Side-chain replacements in a minibinder against a Pseudogymnoascus ASCH domain

The most distinctive residue at this site is a leucine right beside the target's N-terminus, which offers a binder both a hydrophobic side chain and a strand backbone for hydrogen bonding. The target is an ASCH domain-containing protein from Pseudogymnoascus, and the site also takes in neighboring strands, a helix and an aspartate-rich loop.

The target sequence, possibly one domain of the protein: MLIHIRTVYLNMIRNGSKPVEGRMNEPKYAAIVAGQKITFYDGDDSDEEGDGNADSKINLGNTLEAEVVEVRRFKGFKEMLQAYGVQAFLPDFNGSLDEAVEVYRGFEGYREGEEEFGACAIKLMVL

The starting design, a 79-residue helical minibinder: MSMEERFKRLLERVSSIDLDNPEESEDELNAIEDSLDSEEDKRLFRAAILLAYRAHKRGYSEEEVEELAEEALEEIRSQ

Predicted complex (target, then binder):
Amino acid sequence: MLIHIRTVYLNMIRNGSKPVEGRMNEPKYAAIVAGQKITFYDGDDSDEEGDGNADSKINLGNTLEAEVVEVRRFKGFKEMLQAYGVQAFLPDFNGSLDEAVEVYRGFEGYREGEEEFGACAIKLMVL
Amino acid sequence: MSMEERFKRLLERVSSIDLDNPEESEDELNAIEDSLDSEEDKRLFRAAILLAYRAHKRGYSEEEVEELAEEALEEIRSQ
Repeated sequence: MLIHIRTVYLNMIRNGSKPVEGRMNEPKYAAIVAGQKITFYDGDDSDEEGDGNADSKINLGNTLEAEVVEVRRFKGFKEMLQAYGVQAFLPDFNGSLDEAVEVYRGFEGYREGEEEFGACAIKLMVL
Repeated sequence: MSMEERFKRLLERVSSIDLDNPEESEDELNAIEDSLDSEEDKRLFRAAILLAYRAHKRGYSEEEVEELAEEALEEIRSQ
């Protein structure tokens, strides 16, 4: 399964600082099960990695293979963030729980998606 | 069909997708991946995704895309 993610978060999953990915629980993510393989990718690698890799115009390592260890579902992002701690999702976040909830609700469509679908936490093992 | 020919066809398919909306393109990309029968074709497809996105965002010429496609194929062959 392909999941788009921003390069900054892809690197946090790769280095182990972000063990859990949070999503609104829309039907495609609601179908995820433990043991499933995910390929994270980002095609928009502009300013988010600093200078990036300059050796080629294509970084074929800008994908990340992971296996789903656990999926948990929640009524909303607040419950999701409380369950694992904010930093499991947002390693560099230093604000309040309510501010972290607004980070998730600020993503395109996530405020409505939280109400319609709730939230899911996808705990990952990097392969 | 050759690995090069399969890669170029996958690159054309990805390049025809509206890449400006990552959430909607994710669904279309998963539909393509689900149609692929081999791990080699899936590796070719992942490289095609990255090349197509970068070419779209950075406005690469057709010649630059062809050069990058050949470089990507060399890397995949070494795996």

Every structure and every effect on binding here is computed by a predictive model, with nothing measured. Each candidate is built from the best design so far, called the parent, and compared with it.

The first candidate carries Glu26Phe, and predicted affinity decreases sharply. Binder Glu26, on helix 2, forms a salt bridge with target Lys28, hydrogen-bonds to target Tyr29 and the His4 backbone, and rests against Ile3. A phenyl ring can make none of those polar bonds, which probably explains why the model no longer places the binder reliably.

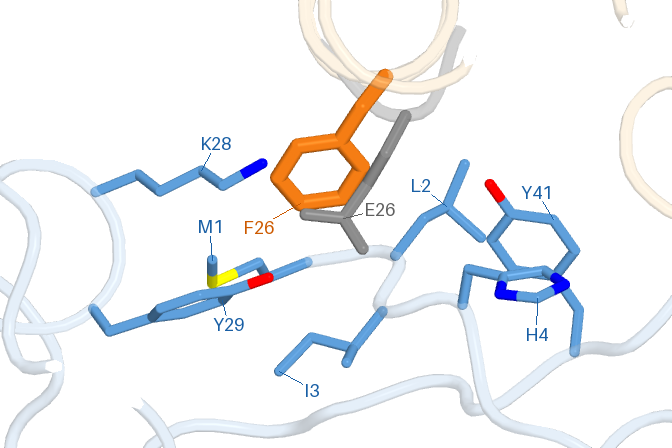
Glu26Phe on the parent's pose near target Ile3, His4, Lys28 and Tyr29, with the old side chain gray, the new one orange and target residues blue. Dashes in these pictures mark polar contacts in a single prediction; some don't hold up in repeat predictions, and the text doesn't count them.

With Glu75Trp, on helix 4, predicted binding is essentially unchanged. Both side chains lie against target Leu60, so the larger ring finds no new partner, while binder Arg54 loses its contact with target Ile58. The replacement is not kept.

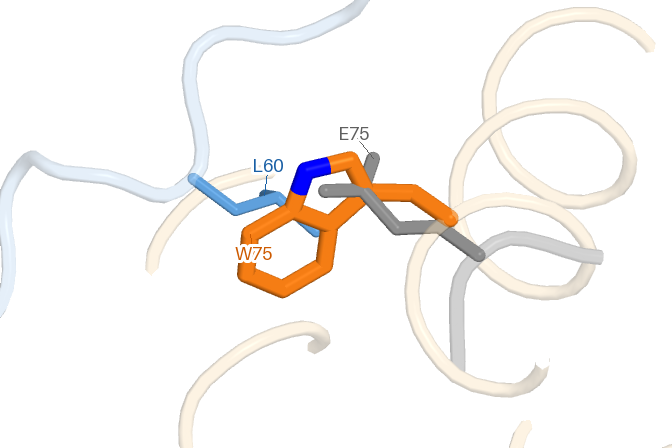
Glu75Trp beside target Leu60.

Combining Glu26Lys, Asp27Glu and Leu51Phe is strongly disfavored by the calculation. In the parent, binder Glu26 and Asp27 both pair with target Lys28, and Leu51 on helix 3 touches target Ile58. The candidate has no dependable bound structure. A positive charge facing Lys28 is a plausible cause, though the replacements cannot be separated.

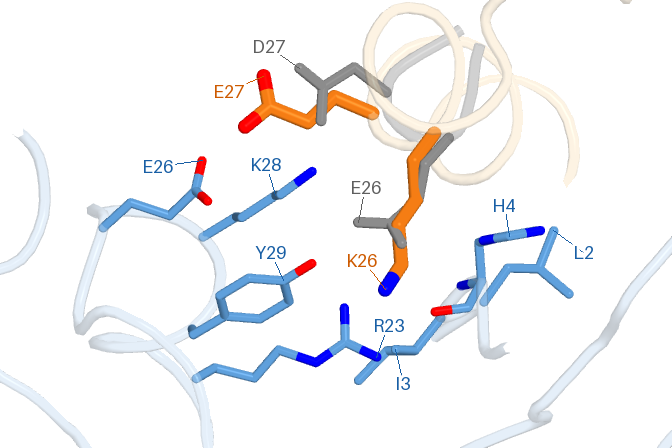
Glu26Lys and Asp27Glu on the parent's pose, near target His4, Lys28 and Tyr29.

Glu26Phe, Leu51Met and Arg58Tyr together give a much lower predicted affinity. Besides removing the polar bonds of binder Glu26, this set alters the side chain against target Ile58 and takes away the charge that pairs binder Arg58 with target Asp45. The docking is uncertain, and since Glu26Phe does similar damage alone, little can be said about the other two.

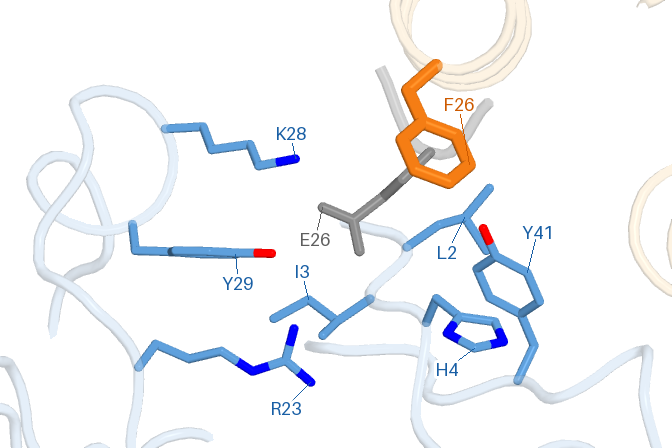
Glu26Phe overlaid on the parent's pose, with target Ile3, Arg23, Lys28 and Tyr29.

Next comes Leu68Ala, on helix 4, and predicted affinity increases. The leucine touches target Lys57 and Ile58, whereas alanine reaches only Lys57. Meanwhile binder Tyr60 settles against target Lys57 and hydrogen-bonds to its backbone, and binder Glu71 gains a hydrogen bond to target Ser56. The smaller side chain may let this target loop fit more closely against the binder. This candidate becomes the parent.

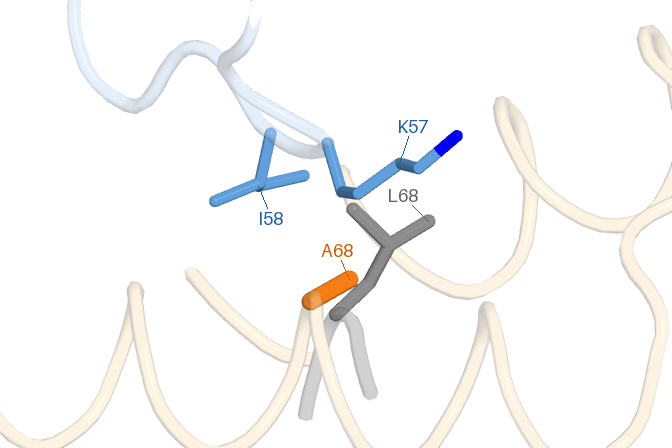
Leu68Ala beside target Lys57 and Ile58.

For Glu33Lys, Phe45Leu and Glu64Pro, predicted binding is greatly reduced. Binder Glu33 and Phe45 both lie against target Leu2 in the parent, and Glu64 forms a salt bridge with target Lys57. No trustworthy complex emerges to show the new contacts. Disturbed packing around Leu2, the lost charge pair and a helix-breaking proline in helix 4 could each contribute.

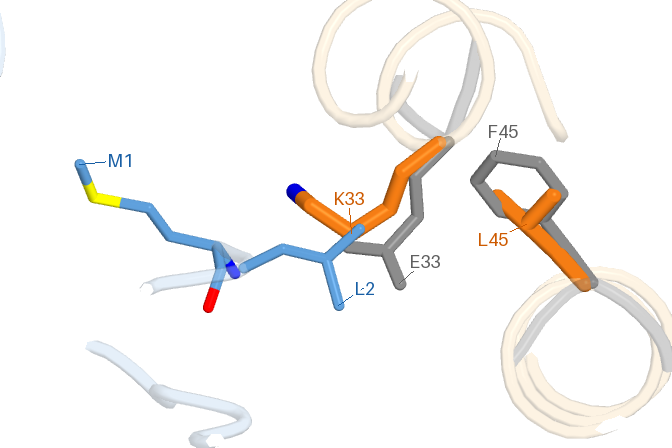
Glu33Lys and Phe45Leu on the parent's pose, beside target Met1 and Leu2.

Tyr60Phe, in a binder loop, leaves predicted affinity about where it was. The ring still rests on target Lys57, but the hydrogen bond to that residue's backbone goes with the hydroxyl, and binder Ile49 loses contact with target Leu2. That bond therefore seems dispensable. The parent keeps its tyrosine.

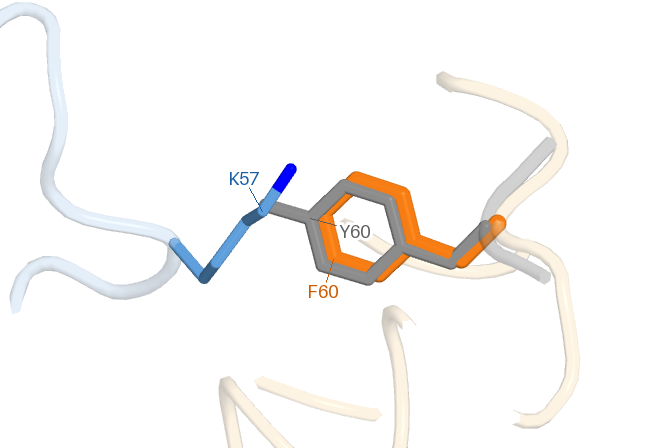
Tyr60Phe next to target Lys57.

Pairing Glu26Phe with Arg46Lys lowers predicted affinity steeply. Binder Arg46, on helix 3, lies against and hydrogen-bonds to target Thr39, and pairs with target Glu65. Lysine keeps the charge, yet the model cannot settle on a binding mode. Losing the binder's Glu26 carboxylate would be enough to account for this.

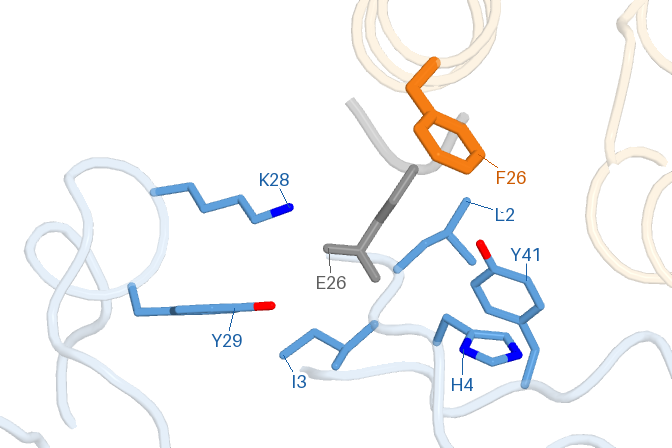
Glu26Phe placed on the parent's pose among target Ile3, His4, Lys28 and Tyr29.

The candidate with Glu26Phe, Arg58Lys and Ala72Leu is heavily disfavored by the calculation. In the parent, binder Arg58 pairs with target Asp45 and Ala72 touches target Leu60. The new residues there remain positive and hydrophobic respectively, but no reliable complex shows how they fit, and Glu26Phe probably masks their effects.

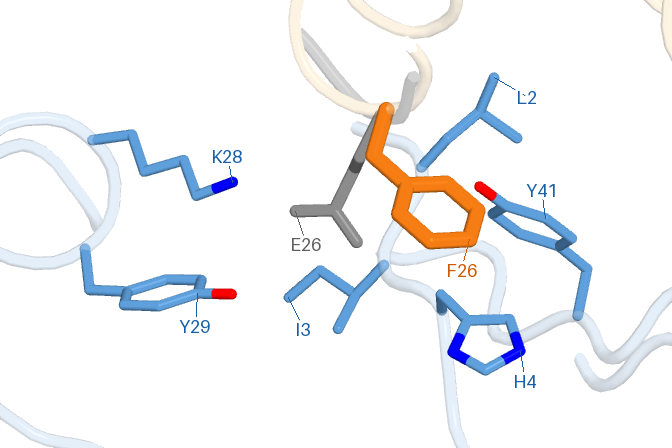
Glu26Phe on the parent's pose, with target Leu2, His4, Lys28 and Tyr41.

When Ile49Gln and Arg54Tyr are made together on helix 3, predicted affinity is far lower. Binder Ile49 makes hydrophobic contact with target Leu2 and Tyr41. Binder Arg54 lies along the target loop, pairing with Asp45, bonding to the Lys57 backbone and touching Ile58. The new arrangement is uncertain, and either a polar amide on the hydrophobic patch or a bulky neutral ring against the loop might be responsible.

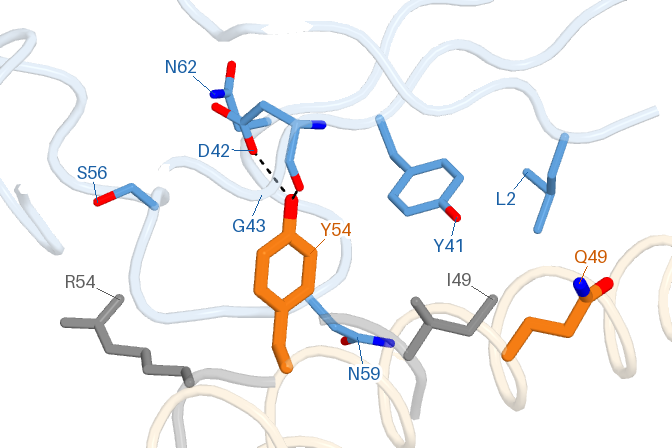
Arg54Tyr and Ile49Gln with target Leu2, Tyr41, Gly43 and Ser56.

Glu26Trp alone brings a large decrease in predicted affinity. As with phenylalanine, the binder has no convincing placement. The spot between target Lys28, Tyr29 and the His4 backbone appears to call for a compact, negatively charged hydrogen-bond acceptor, which an indole cannot supply.

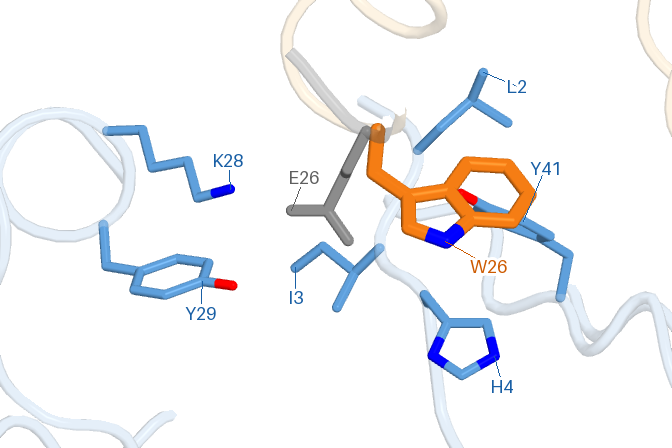
Glu26Trp overlaid on the parent's pose near target His4, Lys28 and Tyr29.

With Asn30Ile and Arg58Tyr, predicted binding is severely reduced. Binder Asn30, on helix 2, touches target Leu2 and hydrogen-bonds to its backbone. Isoleucine has no side-chain group for that bond, and tyrosine cannot replace the salt bridge from binder Arg58 to target Asp45. Either loss could matter, and the complex is too uncertain to tell.

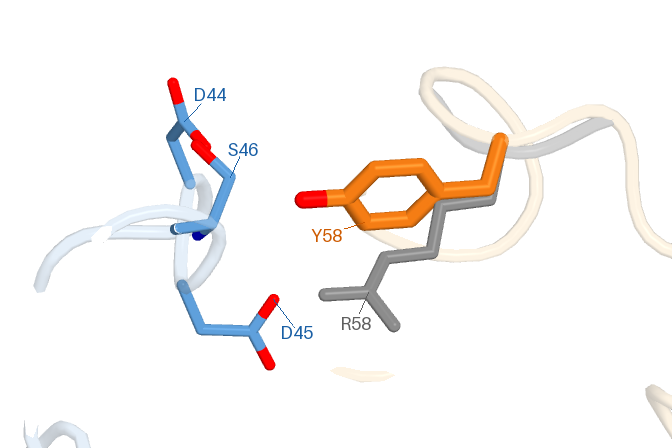
Arg58Tyr on the parent's pose, near target Asp44, Asp45 and Ser46.

Glu67Leu, on helix 4, makes no appreciable difference to predicted affinity. Glutamate and leucine alike only graze target Lys57, which suggests a peripheral position. Binder Ile49 again loses contact with target Leu2 at no evident cost. The parent stays the same.

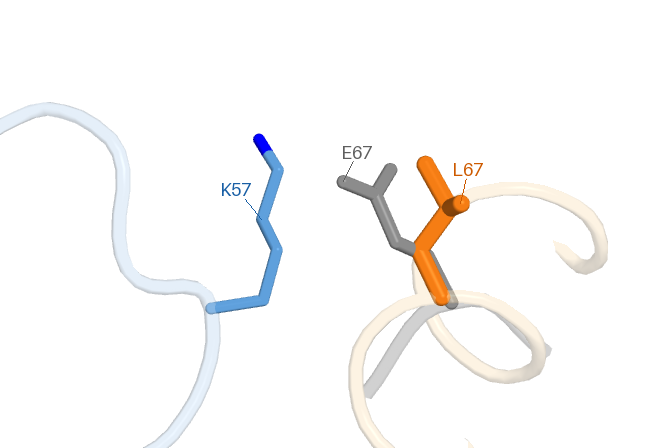
Glu67Leu near target Lys57.

The set Asn30Leu, Arg46Asn and Glu75Tyr is strongly disfavored by the calculation. It removes the binder amide that bonds to the target's Leu2 backbone and the charge that pairs with target Glu65, and it puts a ring by target Leu60. No clear binding mode results. Since binder position 75 tolerates tryptophan, the other two replacements are the likelier causes.

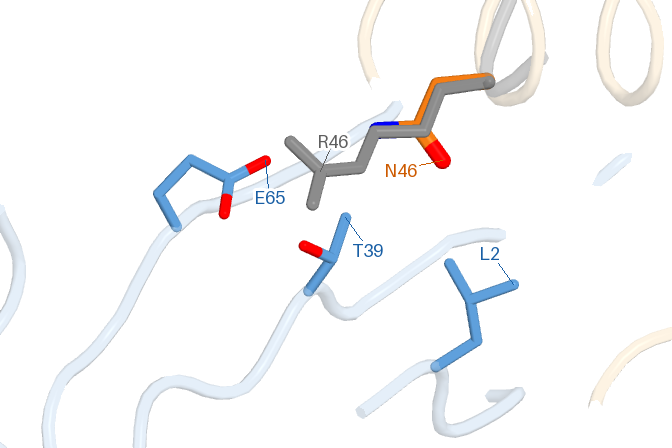
Arg46Asn on the parent's pose, with target Leu2, Thr39 and Glu65.

For Asn30Phe on its own, predicted affinity is much lower. The model cannot dock this candidate with confidence, and here the effect belongs to one position. Asparagine both fits against target Leu2 and bonds to its backbone. Phenylalanine, like the isoleucine and leucine tried earlier, cannot make that bond, so a small polar group seems to be needed.

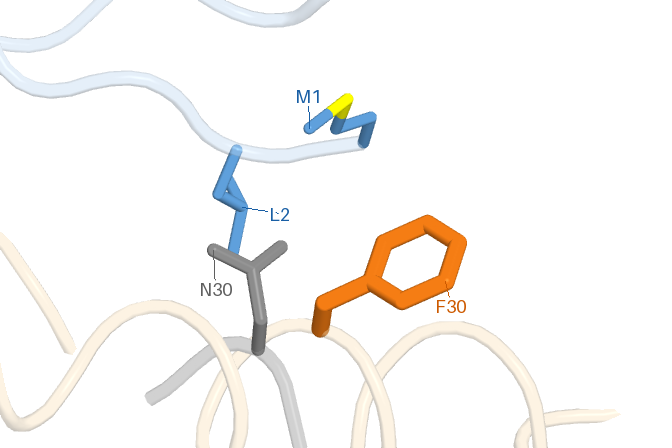
Asn30Phe beside target Met1 and Leu2.

Arg46Lys, Arg54Val and Arg58Asn, all on helix 3, reduce predicted binding. Binder Lys46 keeps the salt bridge to target Glu65 but loses Thr39. Binder Val54 and Asn58 merely brush target Ser56 and Ala54 respectively, and neither pairs with Asp45. Elsewhere, binder Ile49 leaves target Tyr41 and binder Asp20 comes near the like-charged target Asp44. Gains such as a salt bridge from binder Glu26 to target Arg23 apparently do not make up for these changes.

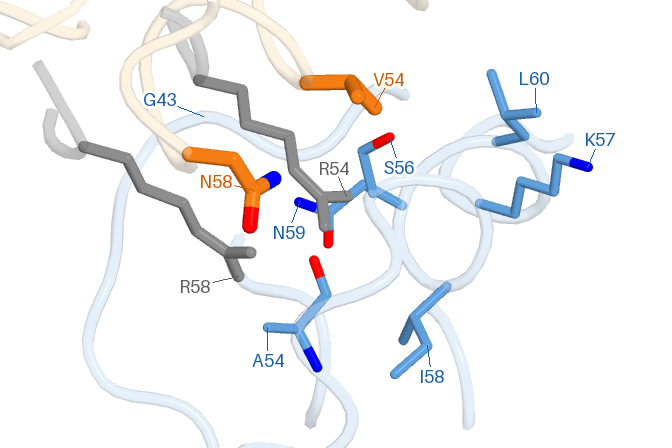
Arg54Val and Arg58Asn with target Ala54, Ser56, Lys57 and Ile58.

After Glu23Lys, Tyr53Leu and Arg54Glu, predicted binding is roughly unchanged. Binder Lys23 gives up a hydrogen bond to target His4 and only skims target Glu26 and Lys28, while binder Leu53 keeps the contact with target Gly43. Binder Glu54 hardly reaches target Lys57, and the salt bridges to target Asp45 disappear. New packing of binder Leu50 and Ala72 against target Ile58 may compensate, but the contacts do not fully explain the result. The candidate is not carried forward.

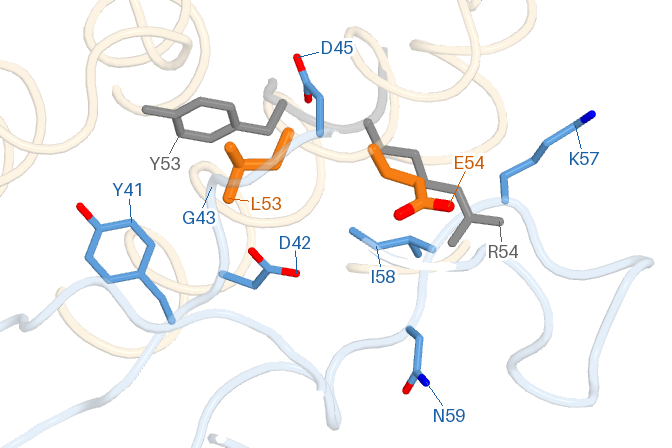
Arg54Glu and Tyr53Leu with target Gly43, Asp45, Lys57 and Ile58.

Arg46His with Lys57Arg is favored by the calculation. Binder His46 still lies against target Thr39, though without the arginine's hydrogen bond or its salt bridge to target Glu65. Further along helix 3, binder Arg57 forms a salt bridge with target Asp44, which the lysine only touched. The longer reach of arginine may be the benefit, but neither replacement is tested alone. Both pass into the new parent.

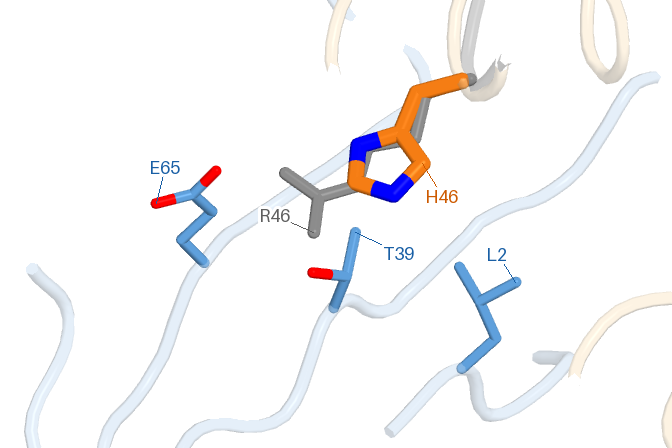
Arg46His with target Leu2, Thr39 and Glu65.

With Glu23Asp, Ser25Asp and Arg54His, predicted affinity is higher. In this parent, binder Glu23 sits near the like-charged target Glu26, whereas the shorter Asp23 hydrogen-bonds to target His4 and pairs with Arg6. Binder Ser25 only grazes target Tyr41, and Asp25 has no consistent partner. Binder His54 trades the salt bridge with target Asp45 for a hydrogen bond and loses the bond to the Lys57 backbone, but still bonds to the target's Ser56 backbone and lies against Lys57 and Ile58. Binder Arg58 also gains a bond to target Ser56. Better charge matching at position 23 is a plausible reason, though it is not isolated. All three replacements are kept.

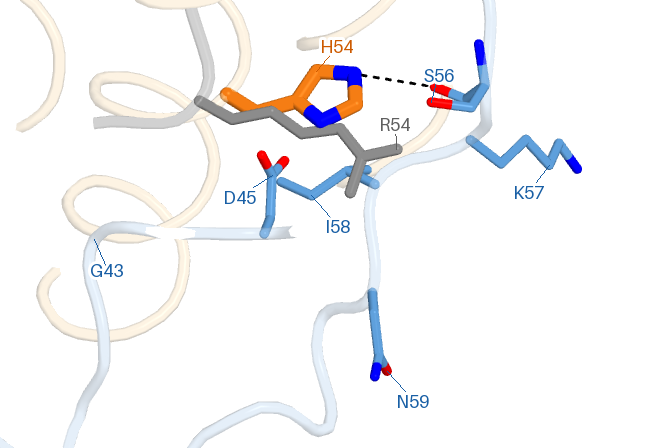
Arg54His with target Asp45, Ser56, Lys57 and Ile58.

That candidate is the best design overall, carrying Glu23Asp, Ser25Asp, Arg46His, Arg54His, Lys57Arg and Leu68Ala. Its predicted binding is greatly improved over the start, and its interface is modelled with confidence.

The final sequence: MSMEERFKRLLERVSSIDLDNPDEDEDELNAIEDSLDSEEDKRLFHAAILLAYHAHRRGYSEEEVEEAAEEALEEIRSQ

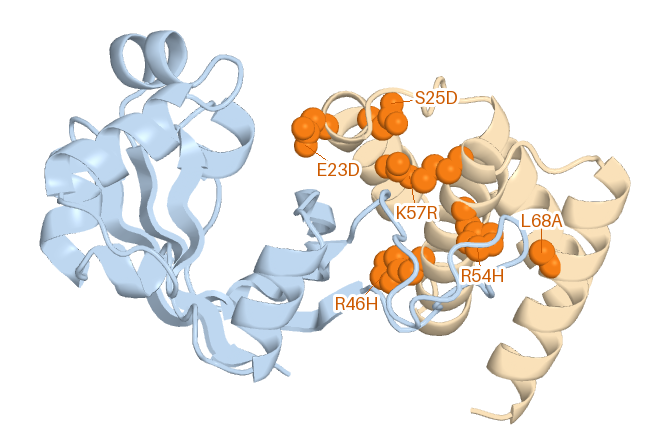
The whole final complex, with the target pale blue, the binder pale orange and side chains that differ from the start as orange spheres.

Against this target, the predictions most clearly favor two polar residues on binder helix 2: glutamate at 26 for target Lys28, Tyr29 and the His4 backbone, and asparagine at 30 for the target's Leu2 backbone. The best design also retains hydrophobic packing, with binder Leu29 and Ile49 on target Tyr41, and binder Leu50 and Leu51 on target Leu60 and Ile58, although none of these is tested singly.

Around that core, the predictions favor a small side chain at binder position 68. As parts of combined replacements, they also favor aspartate at 23 facing target His4 and Arg6, arginine at 57 facing target Asp44, and histidines at 46 and 54, with Arg58 left in place by target Asp45. The replacements tried alone at binder positions 60, 67 and 75 make little difference. The main things to avoid are aromatic residues at 26 and hydrophobic ones at 30. On weaker evidence, the calculation also argues against proline in helix 4, a polar residue at 49, and removing several of helix 3's polar contacts without supplying new ones.